# Redesigning a minibinder for a hydrophobic surface binding protein A-domain-containing protein

## Starting point

The most distinctive residue of this site is a phenylalanine on a target helix, set among leucines, alanines and a methionine and met by several binder side chains at once. The target is an Aspergillus hydrophobic surface binding protein A-domain-containing protein; the sequence shown may be one domain of it. The binder is a 67-residue minibinder.

Target sequence: MQLKPLVALLTAIPVVTAATSPDTVTINDISNLTNDLKQFDAAIQSWDLQENSSPAQTMKDQANKAVQDLDQTLKDAKKIDSLTPDAQNKLVAGMQEFASVAGDVVKHMAEKQPVSDRGDGYRSLMETSNKATGLFFNELQNSLANKIPQEKVQELSGQLQGLQDGLNKAIA

Starting binder sequence: MLFFLLVSVIFFLVIFVDSLTGNPDLYEQFLDLAEDYKDDVDDNPDDPDSALKELRKNYKEYRKSKK

The predicted pose of the binder on its target:
Amino acid sequence: MQLKPLVALLTAIPVVTAATSPDTVTINDISNLTNDLKQFDAAIQSWDLQENSSPAQTMKDQANKAVQDLDQTLKDAKKIDSLTPDAQNKLVAGMQEFASVAGDVVKHMAEKQPVSDRGDGYRSLMETSNKATGLFFNELQNSLANKIPQEKVQELSGQLQGLQDGLNKAIA
Amino acid sequence: MLFFLLVSVIFFLVIFVDSLTGNPDLYEQFLDLAEDYKDDVDDNPDDPDSALKELRKNYKEYRKSKK
Repeated sequence: MQLKPLVALLTAIPVVTAATSPDTVTINDISNLTNDLKQFDAAIQSWDLQENSSPAQTMKDQANKAVQDLDQTLKDAKKIDSLTPDAQNKLVAGMQEFASVAGDVVKHMAEKQPVSDRGDGYRSLMETSNKATGLFFNELQNSLANKIPQEKVQELSGQLQGLQDGLNKAIA
Repeated sequence: MLFFLLVSVIFFLVIFVDSLTGNPDLYEQFLDLAEDYKDDVDDNPDDPDSALKELRKNYKEYRKSKK
């Protein structure tokens, strides 16, 4: 597998001012991801189960944007050399807001499209996705263990468990 | 490490959308992104790497069944 062509880089020039530190940029990227999920959630809540409807198109558009914003977030996060305690607190707070909105999205996805209505292939894919999410959740807890206060680790762990429970319901 | 939460949630969002719309390019882009992130940040290819490989395999089988 080769890296993506550099041509796409030349066409995606940001209008935002330069000279912002990597930790501030990454915090903003997480906020952008959270907004992507909020707009996705609004669309799924208004969705009438018609594939060729305006809410369905908005879900497609917001998923595309979320993947792009995730790619940007991961690229910007690589530039972070170290974090001050203030930056750590802001990152954790941003992650907590993201997790809260994600829980709402998962809950509404399960309400609109129960896995039992979609067939064995979809169920198998969702079960594998839930296993992958559980492994990522464990990895996140392990990487935070010595880097943020234990009180915040426990709070975030509770939010992640709630998200995991929502995903389990979506699969059942 | 902090960003695995983001990856996992976008995972489900992408799968949900692809199941409705048949947008395989989005899912493949996402899996490539997730694998690159894991390789770049962590030299320990434990459970997350094996789960990503299994997910890619299961997705390919799902797409074959849908045409």

That phenylalanine is target F98. In the starting design, binder residues L5, L6, V9 and I10, all on helix 1, pack against it. Further along helix 1, F12 reaches target M126, S129, N130 and L167, while L13 and V17 cover F40 and A63. Helix 2 adds L26, F30 and L33 around target V67 and L70, plus a salt bridge from D40 to target K78. Helix 3 contributes N58, hydrogen-bonded to target T128, and Y59 and Y62 near L125.

All structures and binding effects described here are computed, not measured. Each trial is compared with the baseline, meaning the best-ranked design up to that point.

## Trial 1: F12E/V17D/L20I

Trial 1 places three substitutions on binder helix 1: F12E, V17D and L20I. The combination is a poorer predicted binder, so the baseline stands. In the baseline, F12 packs against target M126, S129, N130 and L167, V17 against F40, K60 and A63, and L20 against W47. The variant has no reliable modelled pose, so its new contacts cannot be read. A likely reason is that two acidic side chains replace hydrophobic ones on a largely nonpolar surface, though the trial does not separate the three changes.

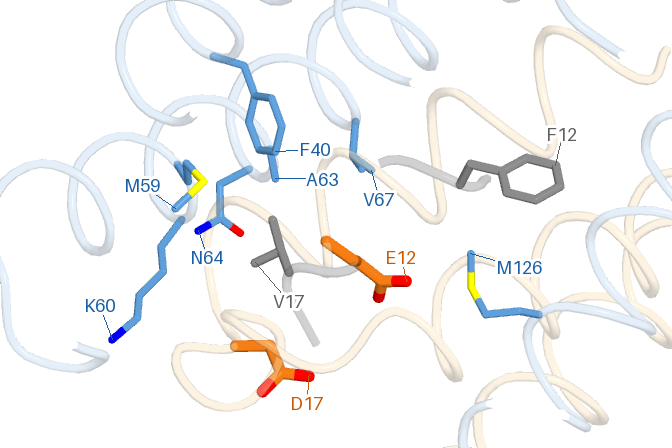
F12E and V17D, with the variant laid onto the earlier design's pose; old side chains are gray, new ones orange, and target residues F40, M59, K60, A63, N64, V67 and M126 blue. Each close-up shows one of several predicted models, with close polar atoms joined by dashes; the text goes by what most predictions agree on, which may be fewer bonds.

## Trial 2: F12P

Here the substitution is F12P, in the middle of helix 1. Predicted affinity is essentially unchanged, and the baseline is kept. Proline still meets target M126 and L167 but gives up S129 and N130. Elsewhere, L2 gains M95, L6 gains T73 and F16 gains R118, while M1 loses E139 and F3 loses T26 and A77. The retained nonpolar contacts may help explain the tolerance.

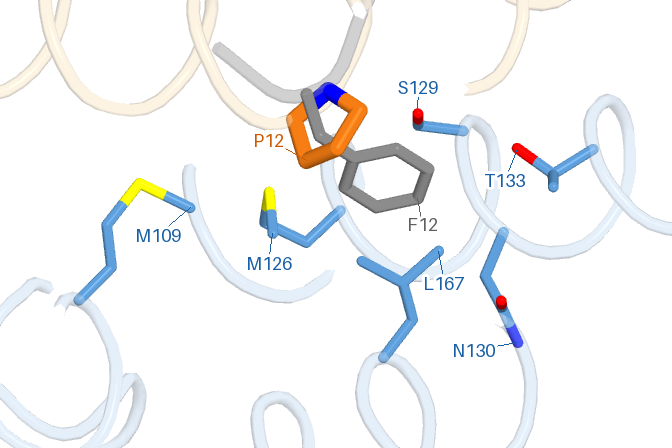
F12P, with target residues M109, M126, S129, N130, T133 and L167.

## Trial 3: N58A

N58A removes a polar side chain from helix 3. It is predicted neither to improve nor to impair binding, and N58 stays. The asparagine hydrogen-bonds to target T128; alanine only packs against that residue. L2 picks up M95 and V9 picks up L37, whereas contacts from M1 to E139, L13 to A63 and E54 to T128 disappear. The neutral result suggests that this hydrogen bond adds little in this context.

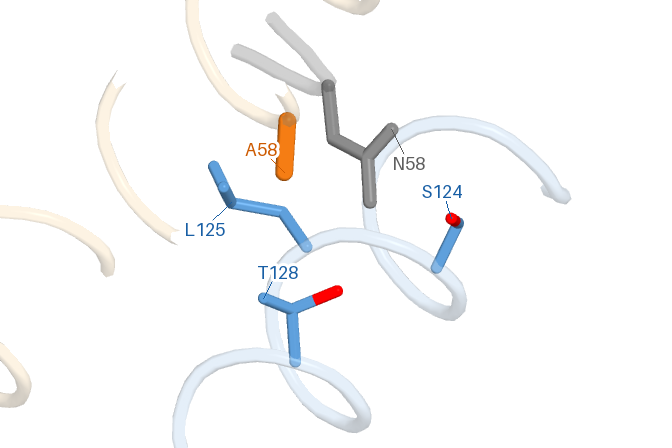
N58A, with target residues S124, L125 and T128.

## Trial 4: F12V

Position 12 is changed again, this time by F12V. The predicted effect is negligible, leaving the baseline as it was. Valine keeps target M126 and adds M109, but no longer reaches S129, N130 or L167. L5 also gains a contact with F136. Valine is smaller than phenylalanine yet still hydrophobic, which plausibly preserves enough of the nonpolar packing.

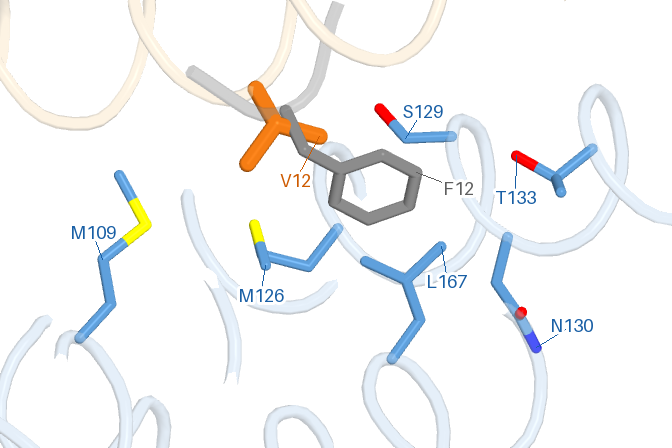
F12V, with target residues M109, M126, S129, N130, T133 and L167.

## Trial 5: V9I/L20V/L33Q

V9I and L20V alter helix 1, and L33Q alters helix 2. Together they leave predicted binding about level with the baseline, which does not change. Before substitution, V9 packs against target F98 and A102, L20 against W47, and L33 against L70, D71 and L74. No dependable pose is available for the variant. V9I and L20V preserve hydrophobic character while L33Q introduces polarity, but the contacts cannot show whether their effects offset one another.

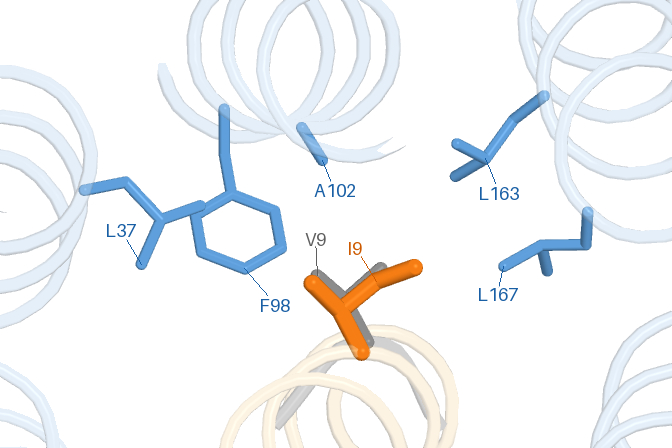
V9I, with target residues L37, F98, A102, L163 and L167.

## Trial 6: F4Y

F4Y adds a hydroxyl group to an aromatic residue near the start of helix 1. Predicted affinity holds steady, and F4 is retained. Both side chains pack against target F136. L6 gains I30 and V9 gains L37, while M1 loses E139. Keeping the aromatic ring probably accounts for the preserved contact with F136.

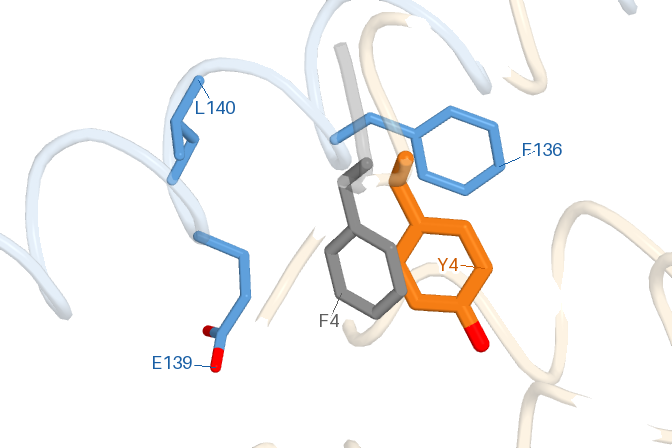
F4Y, with target residues F136, E139 and L140.

## Trial 7: N23Q

N23Q lengthens a polar side chain in the loop between helices 1 and 2. There is no meaningful predicted change in binding, so the baseline remains. Neither asparagine nor glutamine makes a lasting contact with the target; the only recorded difference is the loss of M1 packing against target E139. A conservative change away from the interface would be expected to matter little.

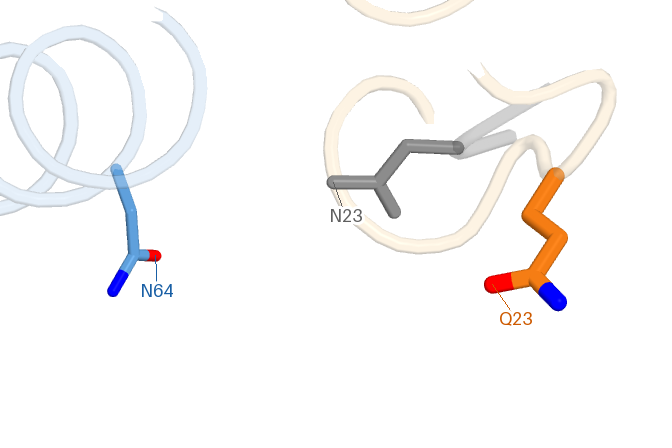
N23Q, with target residue N64.

## Trial 8: A51G

On helix 3, A51G removes a methyl group. The variant is predicted to bind about as well as the baseline and is not carried forward. Alanine packs against target A132, whereas glycine only grazes A132 and L135. L2 gains M95. The original side chain is already small, so little nonpolar contact is at stake.

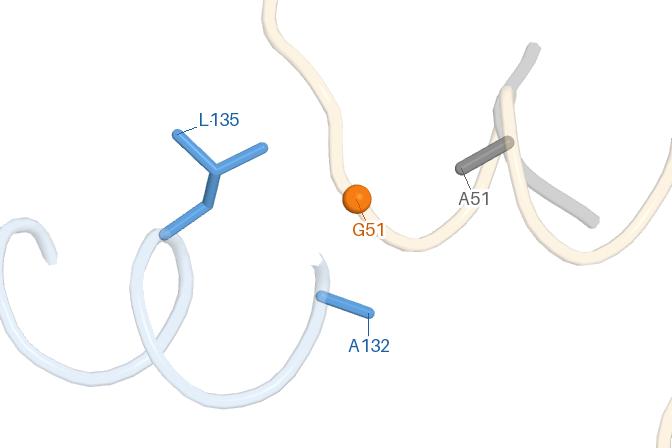
A51G, with the old binder laid onto the new pose and target residues A132 and L135.

## Trial 9: F11Y

F11Y changes an aromatic residue on helix 1. It is expected to reduce affinity, and F11 stays in the baseline. Phenylalanine has no lasting target contact here, and the tyrosine variant lacks a trustworthy pose. The added hydroxyl makes the side chain more polar, but the available contacts do not explain the loss.

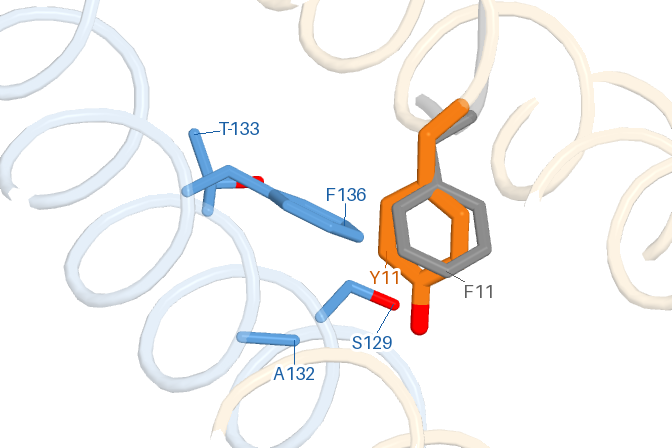
F11Y, with target residues S129, A132, T133 and F136.

## Trial 10: M1E

M1E places a negative charge at the binder's first residue, in a loop. This is a poorer predicted binder, and M1 is kept. Methionine packs against target E139 and S143. Glutamate's contacts are unresolved because the variant's pose is uncertain. Introducing an acidic group near acidic E139 is a plausible source of the penalty, since like charges repel.

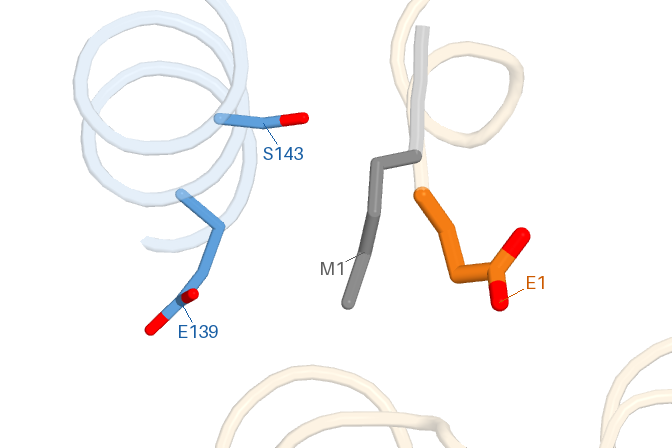
M1E, with target residues E139 and S143.

## Trial 11: L6F

L6F puts an aromatic ring on helix 1. The substitution is predicted to improve binding, and the L6F design becomes the baseline. Leucine packs against target L33, L70, M95 and F98; phenylalanine keeps L33, L70 and F98, gives up M95, and adds I30 and T73. L2 now reaches M95, F4 reaches L140 and S8 reaches F137, while M1 loses E139 and F3 loses T26 and A77. The larger aromatic side chain plausibly suits this mostly hydrophobic area.

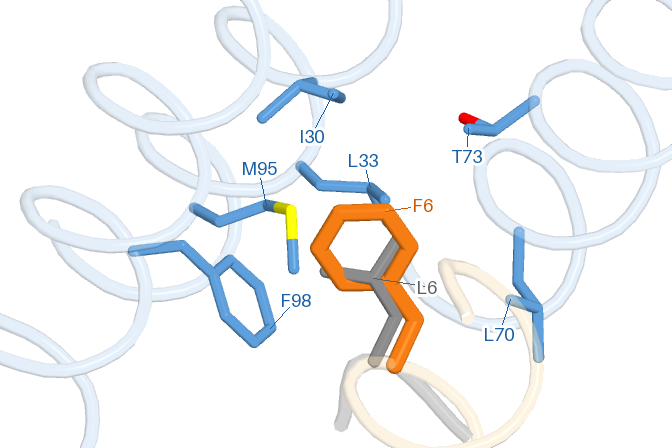
L6F, with target residues I30, L33, L70, T73, M95 and F98.

## Trial 12: L2R

With F6 in place, L2R introduces a positive charge near the start of helix 1. The predicted effect is negative, so L2 remains. In the baseline, leucine packs against target M95; no reliable pose shows where arginine goes. Replacing a hydrophobic side chain with a charged one beside methionine is a reasonable explanation for the decline.

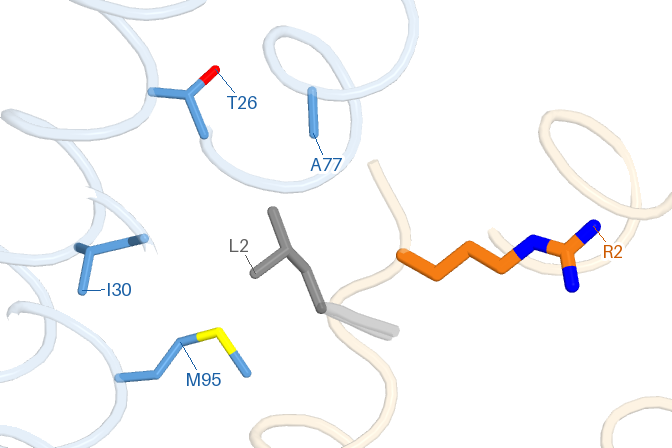
L2R, with the variant laid onto the earlier design's pose and target residues T26, I30, A77 and M95.

## Trial 13: M1F/F3Q/F12S

This trial combines M1F in the loop with F3Q and F12S on helix 1. Predicted affinity falls sharply, and none of the three is adopted. Their baseline contacts are M1 with target L144, F3 with L74 and F12 with L167. The variant's own contacts cannot be assigned confidently. Two phenylalanines become polar residues, which may weaken nonpolar packing, but the separate contributions remain unknown.

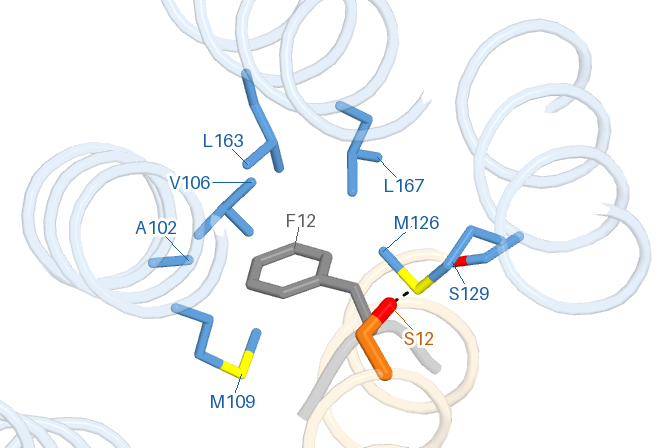
F12S, with target residues A102, V106, M109, M126, S129, L163 and L167.

## Trial 14: L5I/V9A/Y59L

L5I and V9A sit on helix 1, and Y59L on helix 3. The set is predicted to impair binding, leaving the baseline intact. L5 packs against target M95 and F98, V9 against F98 and A102, and Y59 against L125. All three replacements are nonpolar, and the model gives no dependable new pose. V9A shortens a side chain facing F98, a possible contributor that this combined trial cannot isolate.

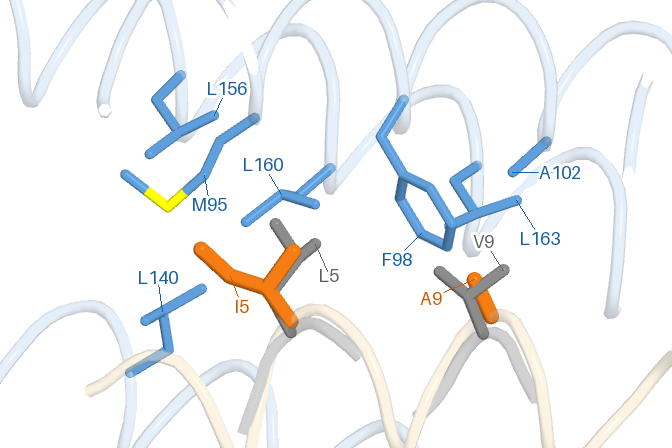
L5I and V9A, with target residues M95, F98, A102, L140, L156, L160 and L163.

## Trial 15: F11M

F11M replaces an aromatic side chain on helix 1 with a flexible, nonaromatic one. It is expected to enhance affinity greatly, and it joins L6F in the new baseline. Phenylalanine packs against target F136, while methionine packs against S129. I10 gains A66, but F30 loses V67 and Y59 loses L125. Methionine's flexibility may help it fit, although these few contact changes do not account for so large a gain.

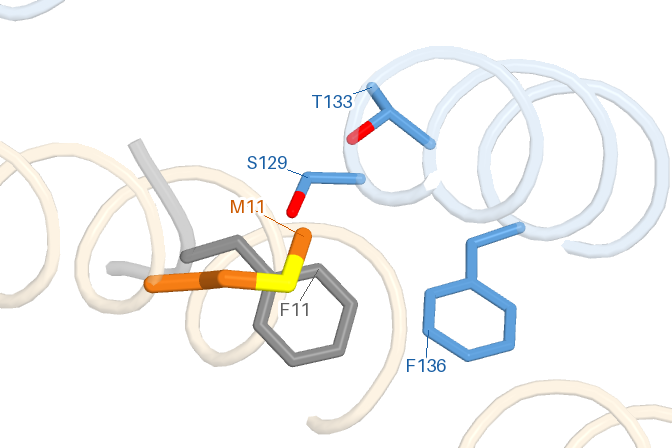
F11M, with target residues S129, T133 and F136.

## Trial 16: L13I

L13I exchanges one branched hydrophobic residue for another on helix 1. Predicted binding is virtually the same, so L13 stays. Both residues pack against target L37 and F40; isoleucine also reaches A63 and V105, while V9 loses L37. The similar size and hydrophobicity of the two side chains fit the neutral result.

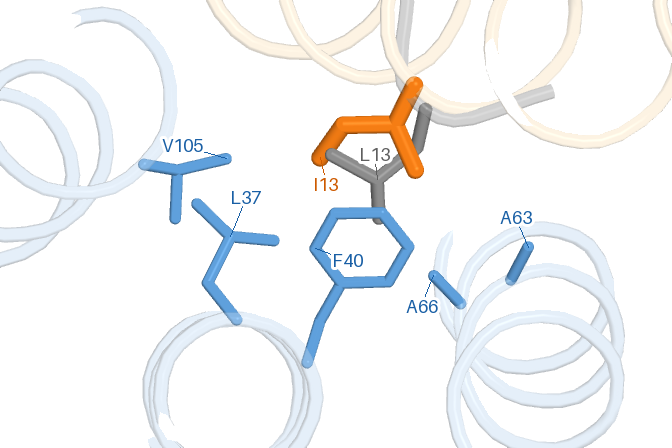
L13I, with target residues L37, F40, A63, A66 and V105.

## Trial 17: F12P with F6 and M11

F12P is tried again, now alongside F6 and M11. This time the design is a far poorer predicted binder, and F12 is retained. Proline keeps target L167 but loses M126, S129 and N130. L5 gains L140, and V7 and S8 gain F136, while V7 loses L70, V9 loses L37 and I10 loses A66. Losing the larger aromatic side chain may contribute, but the contacts do not establish why the same substitution was tolerated earlier.

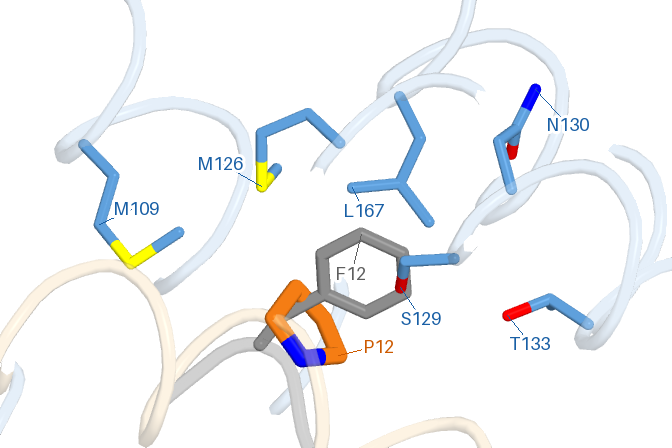
F12P, with target residues M109, M126, S129, N130, T133 and L167.

## Trial 18: F4G/I15T/D47E

F4G and I15T change helix 1, while D47E changes helix 3. The combination is a better predicted binder, and all three substitutions enter the baseline. F4 packs against target F136, E139 and L140; G4 only skims that area. T15 keeps L125 but loses Y122 and M126. D47 lies near like-charged E139, whereas E47 lightly touches L135. L2 gains A77 and L91, and V7 gains F136; M1 loses L140, F3 loses L74 and V17 loses M59. Easing the repulsion near E139 could help, but no single substitution can be credited.

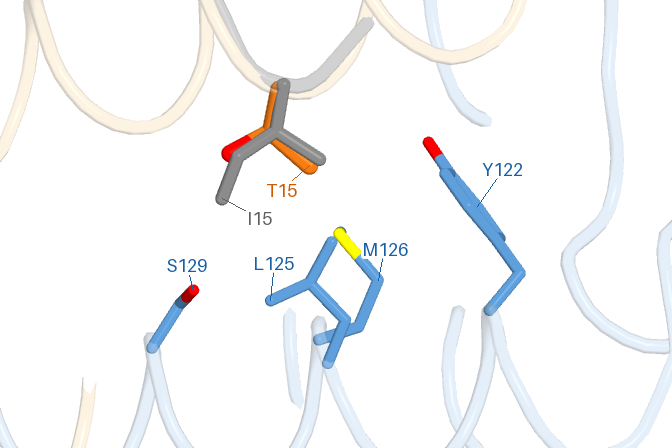
I15T, with target residues Y122, L125, M126 and S129.

## Final design

The best-ranked design is the one from trial 18. It carries F4G/L6F/F11M/I15T/D47E relative to the start and is predicted to bind far better than the starting design.

Final binder sequence: MLFGLFVSVIMFLVTFVDSLTGNPDLYEQFLDLAEDYKDDVDDNPDEPDSALKELRKNYKEYRKSKK

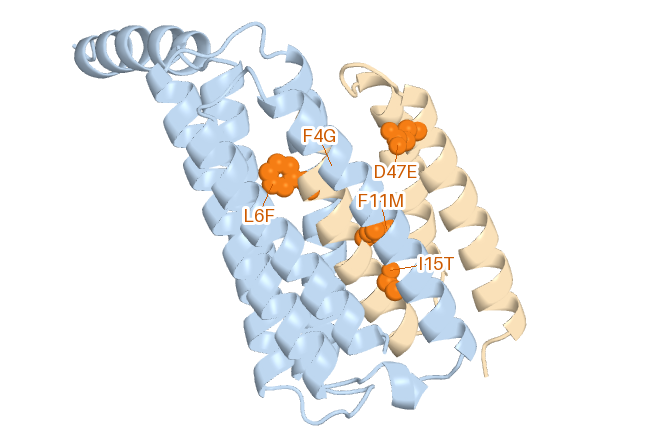
The whole final complex, with the target pale blue, the binder pale orange, and side chains that differ from the start shown as orange spheres.

## What this target wants from a binder

The predictions favor a hydrophobic helix 1 against the target's nonpolar surface. Position 6 carries the clearest single-residue lesson there: phenylalanine is preferred over leucine, and in the final model it packs against target I30, L33, T73 and F98. Position 11 favors methionine over phenylalanine, while tyrosine is unfavorable in the original context; the contacts leave the reason open.

Position 12 depends on its surroundings. Valine and proline are tolerated at first, but proline is strongly disfavored once F6 and M11 are present. Phenylalanine is therefore the safer choice in the final context. Glutamate and serine appear only in losing combinations, so their individual costs are unknown.

Near the start of the binder, the predictions favor hydrophobic residues at positions 1 and 2 and disfavor the tested charges, glutamate and arginine respectively. Position 13 accepts leucine or isoleucine. Valine at position 9 remains a sound choice beside target F98, but its alternatives were tested only in combinations. Glycine at 4, threonine at 15 and glutamate at 47 are favored as a set, not as three proven individual improvements.

Polar contacts frame this hydrophobic core. In the final model, D40, D42 and E54 form salt bridges with target K78, K147 and K131, so acidic side chains suit those places on charge grounds, although none was tested by substitution. N58 hydrogen-bonds to the target there, yet alanine was neutral in the starting context, so its importance remains uncertain. Overall, the predictions favor keeping charge out of the nonpolar center, placing acids opposite the target's lysines, and avoiding added negative charge near target E139.